# Nanobody mutations at the surface of MadC

The target is malonyl-S-ACP:biotin-protein carboxyltransferase MadC from Malonomonas rubra.

Target sequence: AKWTELQDKSFLEATARERAVGIVDEGTFTEFCGPFDKIYSPHLPLMGEAIEYDDGLVAGVGKIGKKPIFVISQEGRFIGGSIGEVSGAKMVKTIQLASDLYEEMVSEKPDLPEEMRPAVVISFETGGVRLHEANAGLLAHAEVMDQIQNCRGRVPIISLIGSRVGCFGGMGFVAAATDVIIMSQFGRLGLTGPEVIEQEMGKDEFDASDRALVYRTTGGKHKYIIGDCNYLAADSIRSFRETTTAVLQKPMEEIETFRRIGSMEKIKEQIELVKLSVSLKPKDSMDVWAHAGNENPESLINMTLDEFLAQAKRLKA

Starting nanobody, numbered sequentially along the chain: EVQLVESGGGVVQPGRSLRLSCAASGFRFSSYKMHWVRQAPGKGLEWIGYIFHSGTTEYNPSLKSLVTISRDDSTNTLYLQMNSLRAEDTAIYYCAKGTSLYEALTKSRAMDYWGKGTLVTVSS

This is the structural model for those sequences.
């Protein structure tokens, strides 16, 4: 399909490749899938880099404006988006290439303009580790986390969650470690290891309410309200692309603040959002929630995306 | 203009060691991968390896135990150390400037400028 037609395509229904191509500027996407340059050495690009096989994961580089964008896009239609040896290595290497490019650019120009800073965009669609390759998949998760840490402060990493399979298993922790999480209302994000978070929340205010919110749903509207994701996009490639573009225009220092909050501070922020949501219903939520005739989260579920975002902006302002 | 000038070649006896140099100018040497490539008489080009500004190296697996690549960014000089030379190591040795990483990933071109080469003859 033409790139412009792709922009109106449902992010939920798109393939991994359609998502990858559609997020970056028209005509700029180069997929990592084979030999780069056999004229110099047919072995170097293939042997030293883990970018040669699809394995249910599309990886490549494109641009948004002048900014190089390394894209990783998982395909849930391939073994449920499960992570194996090849796809895991491919993900790790793609993130590493982004940081390598950043270092090269800063080496050439120490005052690198923010508009030229490389970034990574990961479109998640996975249920977790591939069973028959579990050891390799688990190692890949650890290596991905290492690369995300290596990028901190230098290369922003944006998570996109709106695909049919969602983001589950160990990749939930990977998404949580990235700088910014953008979800659609149809996106689903499940974190592994909830007992640690529940234990911490049990010692804080709104113990029961806080626990219920953290572990009840995986949906994008809920995740946005409780602060597990930073932005909510409509279910279109255009909306994810526009939101990603807007985020990446921010200086790196600002982007870092989205993920500087530790587990305990994120829990406290979620508690404050819950308190605000409850208190607004008795007084300020009358403009919104009174029309629903209901003082529970189900009223928020039935709102159109535009209505929800308008109210969410007022709550966060 | 980019210039790469290799030196240190000549006739050397089998079993001896030799160190080649490549003087670079016309670009910011510290920002790029630098490569060594050789061509034996009547043969095609054989990639030896590269070194990045971090000191990270990669070598042709068949040559890895025989060579060491180093660089001195303060003098804009690339080096190739070759040990235990054999007659089959007789070749013209070239240094080459790597393209930017973005160009390598998007245009399938790993090297953009080459020196004229220096001849190494391993002969008793």
């Amino acid at each position: 399909a033409k790139w412009t037609e792709l922009q109106d395509k449902s992010f939920l229904e798109a393939t991994a490749r359609e998502r990858a191509v559609g997020i970056v500027d028209e005509g700029t996407f180069t997929e990592f899938c084979g030999p780069f340059d056999k004229i110099y050495s047919p072995h170097l690009p293939l042997m030293g880099e883990a970018i040669e096989y699809d394995d249910g994961l599309v990886a490549g580089v494109g641009k948004i404006g002048k900014k190089p964008i390394f894209v990783i896009s998982q395909e849930g239609r391939f073994i449920g988006g499960s992570i194996g040896e090849v796809s895991g290595a491919k993900m790790v290497k793609t993130i590493q290439l982004a940081s390598d490019l950043y270092e090269e650019m800063v080496s050439e120009k120490p005052d690198l303009p923010e508009e030229m800073r490389p970034a990574v965009v990961i479109s998640f669609e996975t249920g977790g580790v591939r069973l028959h390759e579990a050891n390799a998949g688990l190692l890949a998760h650890a290596e991905v986390m290492d690369q995300i840490q290596n990028c901190r402060g230098r290369v922003p990493i944006i998570s996109l969650i709106g695909s049919r399979v969602g983001c589950f298993g160990g990749m939930g922790f990977v998404a949580a470690a990235t700088d910014v999480i953008i979800m659609s209302q149809f996106g689903r994000l499940g974190l592994t290891g909830p007992e640690v978070i529940e234990q911490e929340m049990g010692k804080d205010e709104f113990d029961a309410s806080d626990r219920a919110l953290v572990y009840r749903t995986t949906g994008g509207k809920h995740k946005y309200i409780i602060g597990d994701c930073n932005y909510l996009a409509a279910d279109s490639i255009r909306s994810f692309r526009e939101t990603t573009t807007a985020v990446l225009q921010k200086p790196m220092e600002e982007i870092e603040t989205f993920r500087r909050i530790g587990s305990m501070e994120k829990i406290k922020e979620q508690i404050e959002l819950v308190k605000l949501s409850v208190s607004l219903k008795p007084k300020d939520s009358m403009d919104v929630w009174a029309h629903a005739g209901n003082e529970n989260p189900e009223s928020l579920i039935n709102m159109t995306l535009d209505e929800f975002l308008a109210q969410a902006k007022r709550l966060k302002a | 203009e980019v210039q790469l000038v290799e030196s240190g070649g000549g006739v050397v006896q089998p079993g001896r060691s030799l160190r080649l140099s490549c003087a670079a100018s016309g670009f910011r040497f510290s920002s790029y991968k630098m490569h060594w490539v050789r061509q034996a008489p009547g043969k095609g080009l054989e990639w030896i390896g590269y070194i990045f500004h971090s000191g990270t190296t990669e070598y042709n697996p068949s040559l890895k135990s025989l060579v060491t690549i180093s660089r001195d960014d303060s003098t804009n000089t690339l080096y190739l150390q070759m040990n235990s030379l054999r007659a089959e190591d007789t070749a013209i040795y070239y240094c080459a400037k790597g393209t930017s990483l973005y160009e390598a990933l998007t245009k399938s071109r790993a090297m953009d400028y080459w020196g004229k080469g220096t001849l190494v003859t391993v002969s008793s």

All structures and binding effects here are computed estimates that only experiments could confirm.

## 1. Arg109Leu and Ala110Tyr

How do these two mutations in the binder's CDR3 loop affect the starting design?

Prediction: Predicted affinity decreases sharply. Neither Arg109 nor Ala110 has a steady target contact, yet the mutant cannot be placed on MadC with confidence, so the contacts do not explain the loss. The starting design remains the template, the design on which the next mutant is built.

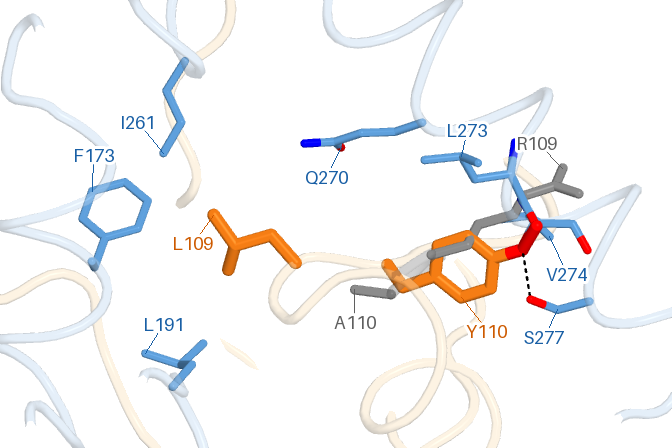
Ala110Tyr and Arg109Leu, with old side chains gray, new ones orange and target residues, including Phe173, Leu191 and Leu273, blue. These views use one predicted model apiece and draw its polar contacts as dashes; the text counts only contacts that most of the models share.

## 2. Ser100Arg and Ala110Tyr

What if Ala110Tyr is paired with Ser100Arg, also in CDR3?

Prediction: By the model, this mutant is far less likely to bind. Binder Ser100 only grazes target Glu104, and the mutant has no reliable pose. Both mutants with Tyr110 fare badly, suggesting that a bulky ring fits poorly there, although it is never tested alone.

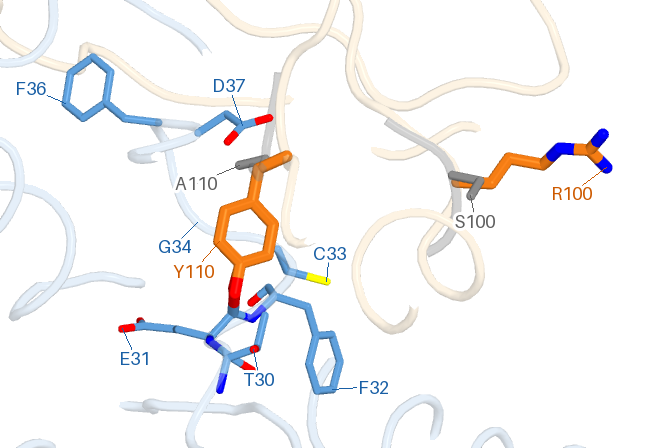
Ala110Tyr and Ser100Arg, with target residues including Phe32, Phe36 and Asp37.

## 3. Ser100Asn and Tyr102Trp

What follows from an amide and a larger ring in CDR3?

Prediction: Predicted affinity decreases. In the template, binder Tyr102 lies against target Val61, Lys63, Pro68 and Leu101, whereas the mutant's placement is uncertain. Tryptophan may be too large for this mostly nonpolar patch, but Asn100 could also be responsible.

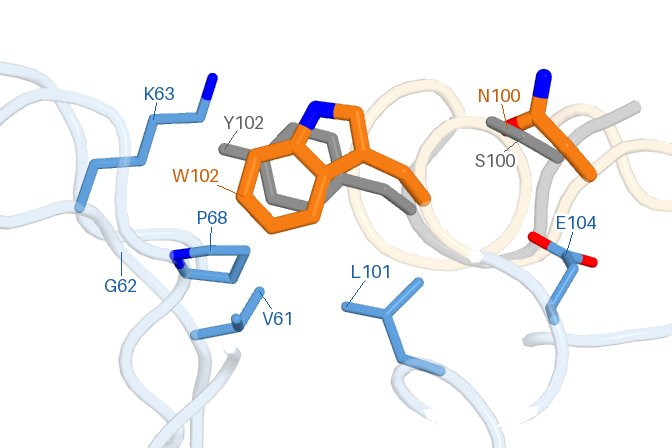
Tyr102Trp and Ser100Asn, with target residues including Val61, Lys63, Pro68 and Glu104.

## 4. Ser100Pro and Ser108Gly

How does the binder respond when two CDR3 serines become proline and glycine?

Prediction: Predicted affinity increases greatly, and this mutant becomes the template. Pro100 brushes target Glu104 just as serine does, and position 108 has no steady contact before or after. The gains appear at binder Tyr32, which now rests against target Glu104 and hydrogen-bonds to Glu108. Proline restricts the backbone and glycine permits unusual turns, so either or both may act through loop shape.

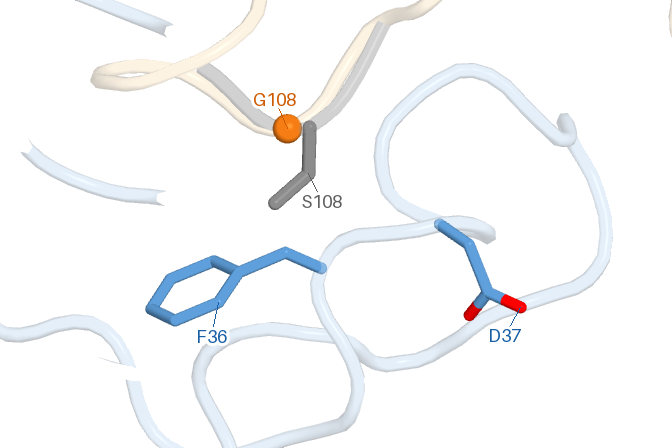
Ser108Gly, with target Phe36 and Asp37.

## 5. Leu101Thr and Gly108Ser

What happens with threonine at binder position 101 and serine back at 108?

Prediction: Binding becomes much less likely in the model. Binder Leu101 nestles against Leu97, Asp100 and Leu101 of a target helix, and its backbone hydrogen-bonds to target Glu104. No dependable pose emerges for the mutant. The smaller, polar threonine probably covers this patch less well, though losing Gly108 may also matter.

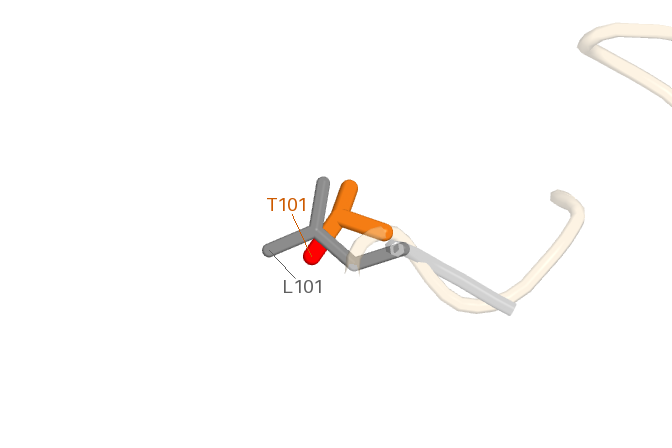
Close-up of the binder's Leu101Thr mutation.

## 6. Leu105Asn and Gly108Ser

What if Gly108Ser comes with Leu105Asn instead?

Prediction: There is a large decrease in predicted affinity. Binder Leu105 sits against target Phe32, Phe70 and Leu97, while the mutant has no convincing position on MadC. A polar amide would be costly to bury among those hydrophobic side chains, but its effect cannot be separated from that of Gly108Ser.

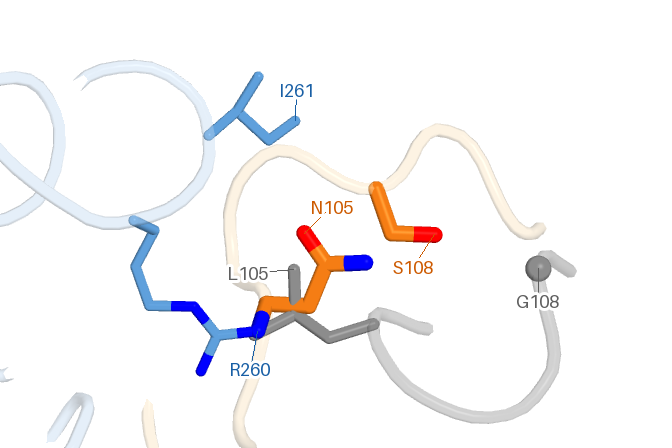
Leu105Asn and Gly108Ser, with target Arg260 and Ile261.

## 7. Lys33Tyr

What does exchanging a CDR1 lysine for tyrosine do?

Prediction: The mutant is more likely to bind, by the model, and becomes the template. Lys33 touches and hydrogen-bonds to target Tyr40; Tyr33 does both with target Asp100 instead. The pose shifts, so that binder Tyr50 hydrogen-bonds to target Lys93 and binder Phe52 meets target Glu103. Packing is lost between binder Tyr32 and target Glu108, and between binder Ala110 and target Tyr40. The new hold on the helix appears to outweigh those losses.

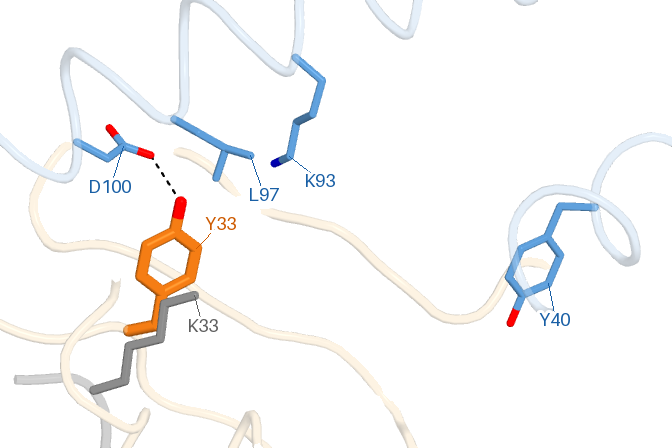
Lys33Tyr, with target Tyr40, Lys93, Leu97 and Asp100.

## 8. Arg28Tyr

What does exchanging a CDR1 arginine for tyrosine do?

Prediction: Predicted affinity decreases, so Arg28 stays. It forms a salt bridge with target Glu108 and a hydrogen bond to the backbone of target Ser107, whereas Tyr28 merely leans on Glu108. Binder Ser31 also loses its hydrogen bond to Ser107. Added packing by binder Tyr32 and Ala110 apparently cannot make up for these polar interactions.

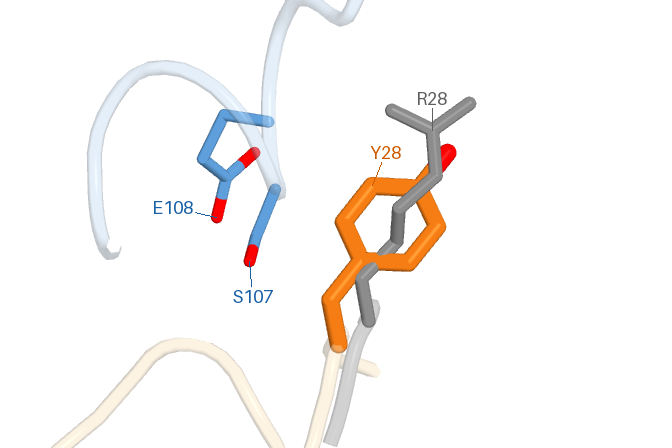
Arg28Tyr, with target Ser107 and Glu108.

## 9. Arg28His and Phe52Lys

How does histidine in CDR1 combine with lysine in CDR2?

Prediction: Predicted affinity is about unchanged, and the template is kept. His28 only skims target Ser107 and Glu108, giving up arginine's salt bridge. Lys52 forms a salt bridge with target Asp100 but lacks phenylalanine's contact with Glu103. Elsewhere, binder Tyr50 loses its bond to target Lys93 while the framework gains some packing. Gains and losses plausibly cancel.

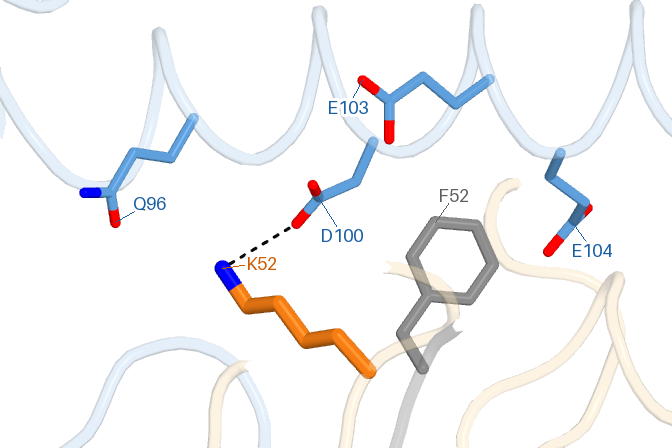
Phe52Lys, with target Gln96, Asp100, Glu103 and Glu104.

## 10. Phe52Tyr and Leu101Arg

What is the effect of tyrosine in CDR2 together with arginine in CDR3?

Prediction: The model makes this mutant far less likely to bind. In the template, binder Phe52 and Leu101 both press against the target helix, but the mutant's pose is unreliable. A likely cause is the charge that arginine would bring beside target Leu97 and Leu101, although this pair alone cannot establish that.

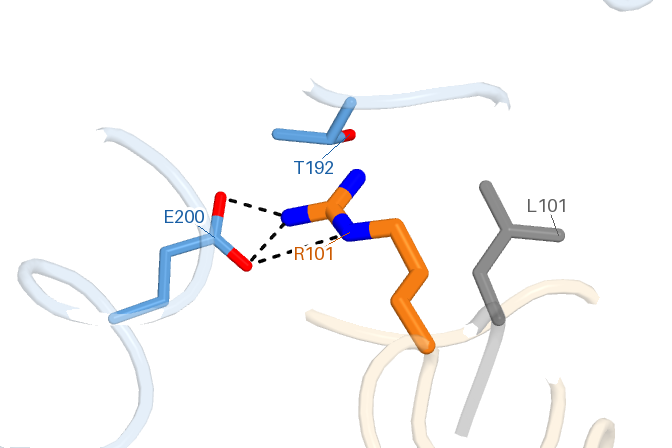
Leu101Arg, with target Thr192 and Glu200.

## 11. Phe52Tyr and Thr56Arg

What if the arginine accompanying Phe52Tyr goes at position 56 in CDR2?

Prediction: Predicted affinity increases, and both mutations enter the template. Tyr52 keeps the ring's contacts with target Asp100 and Glu103, adding hydrogen bonds to Glu103 and the Asp100 backbone. Where Thr56 hardly reaches target Gln96, Arg56 lies against it, hydrogen-bonds to it and forms a salt bridge with Asp100. Both mutations may contribute on this acidic surface. The result also points to Leu101Arg as the likelier problem in mutant 10.

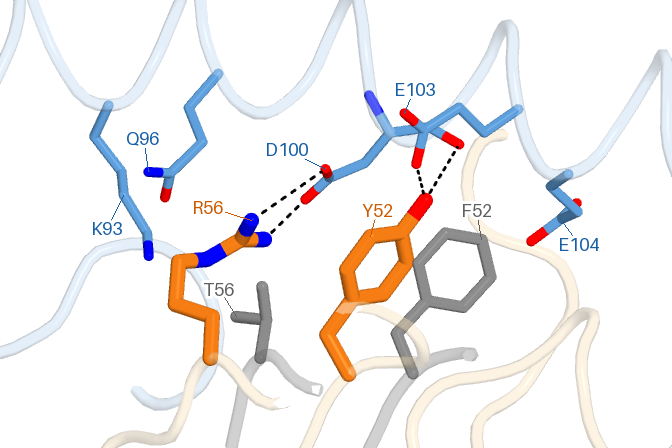
Phe52Tyr and Thr56Arg, with target residues including Gln96, Asp100 and Glu103.

## 12. Pro100Tyr and Gly108Trp

How do aromatic side chains behave at these two CDR3 positions?

Prediction: Predicted affinity decreases steeply. Binder Pro100 and Gly108 make only glancing contact with target Glu104 and Pro42, respectively, and the mutant cannot be confidently positioned. With so little direct contact to lose, crowding or an altered loop shape is a reasonable inference.

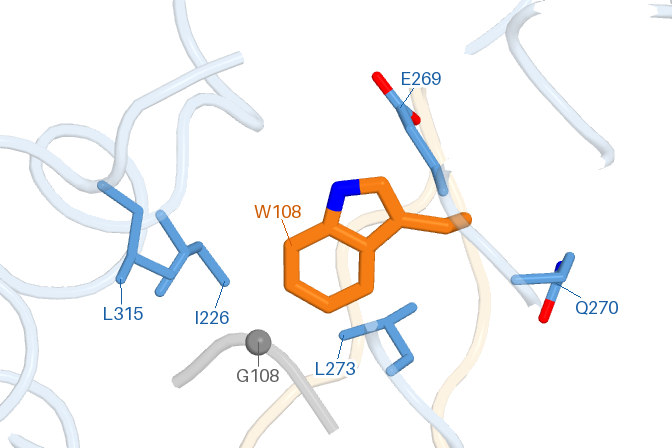
Gly108Trp, with target residues including Ile226, Gln270 and Leu273.

## 13. Arg28His and Tyr50Met

What happens when Arg28His is joined by methionine in CDR2?

Prediction: This mutant is less likely to bind, by the model, and is set aside. His28 trades the salt bridge with target Glu108 for a hydrogen bond to Ser107. Met50 contacts target Tyr40 and Ser41, whereas Tyr50 rests on Pro45. The pose shifts, bringing binder Tyr33 and His35 against target Tyr40 and costing other contacts with target Pro45, Leu46 and Glu108. As mutant 7 also suggests, a pose that leans on Tyr40 in this way seems less favorable.

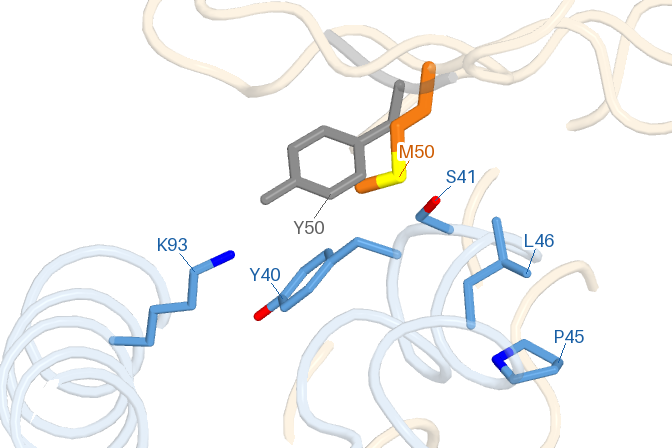
Tyr50Met, with target residues including Tyr40, Ser41 and Pro45.

## 14. Ser30Tyr and Tyr50Ile

What results from adding a tyrosine in CDR1 and replacing one in CDR2?

Prediction: Predicted affinity decreases, leaving the template as it is. Tyr30 makes fuller contact with target Ser107 than serine does, but Ile50 scarcely reaches target Pro45, on which Tyr50 rests. Binder Ser31 loses its hydrogen bond to target Glu108, and binder Tyr33 and Tyr52 lose theirs to target Asp100. New hydrogen bonds from binder Arg28 and Tyr52 seemingly do not compensate.

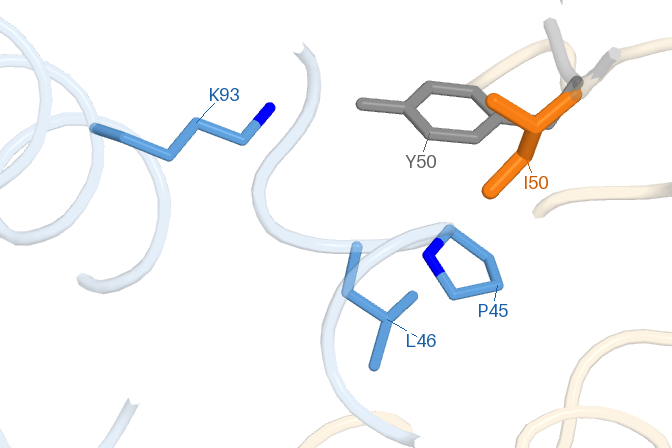
Tyr50Ile, with target Pro45, Leu46 and Lys93.

## The best design

Mutant 11 ranks highest, with predicted affinity far above that of the start. It carries Lys33Tyr, Phe52Tyr, Thr56Arg, Ser100Pro and Ser108Gly.

Final sequence: EVQLVESGGGVVQPGRSLRLSCAASGFRFSSYYMHWVRQAPGKGLEWIGYIYHSGRTEYNPSLKSLVTISRDDSTNTLYLQMNSLRAEDTAIYYCAKGTPLYEALTKGRAMDYWGKGTLVTVSS

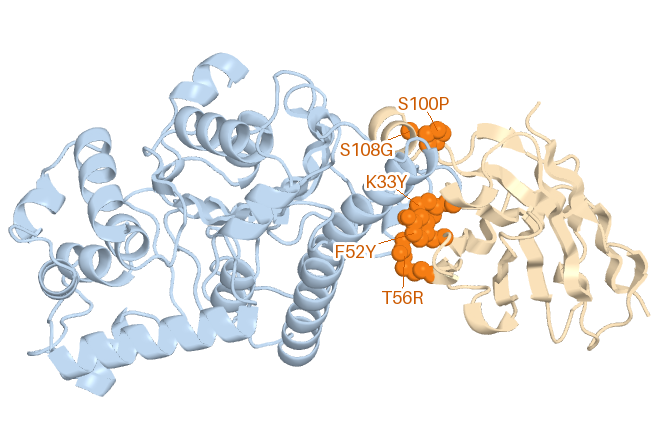
The whole final complex, with the target pale blue, the binder pale orange and side chains that differ from the start as orange spheres.

## What MadC wants from a binder

The predictions favor hydrophobic CDR3 side chains: binder Leu101 against target Leu46, Leu97 and Leu101, binder Tyr102 against target Val61 and Pro68, and binder Leu105 against target Phe32 and Phe70. Binder Pro100 and Gly108 are favored as a pair, probably for loop shape.

Along the target helix's acidic face, they favor hydrogen-bond donors and positive charges. Binder Tyr33, Tyr52 and Arg56 converge on target Asp100, while binder Arg28, Ser31 and Tyr32 engage target Glu108. Binder Trp47 and Tyr50 supply rings against target Pro45.

The predictions disfavor tyrosine at binder position 28. On the less certain evidence of paired mutations, they also argue against polar or charged residues at 101 and 105, bulky ones at 100, 108 and 110, tryptophan at 102, and loss of the ring at 50.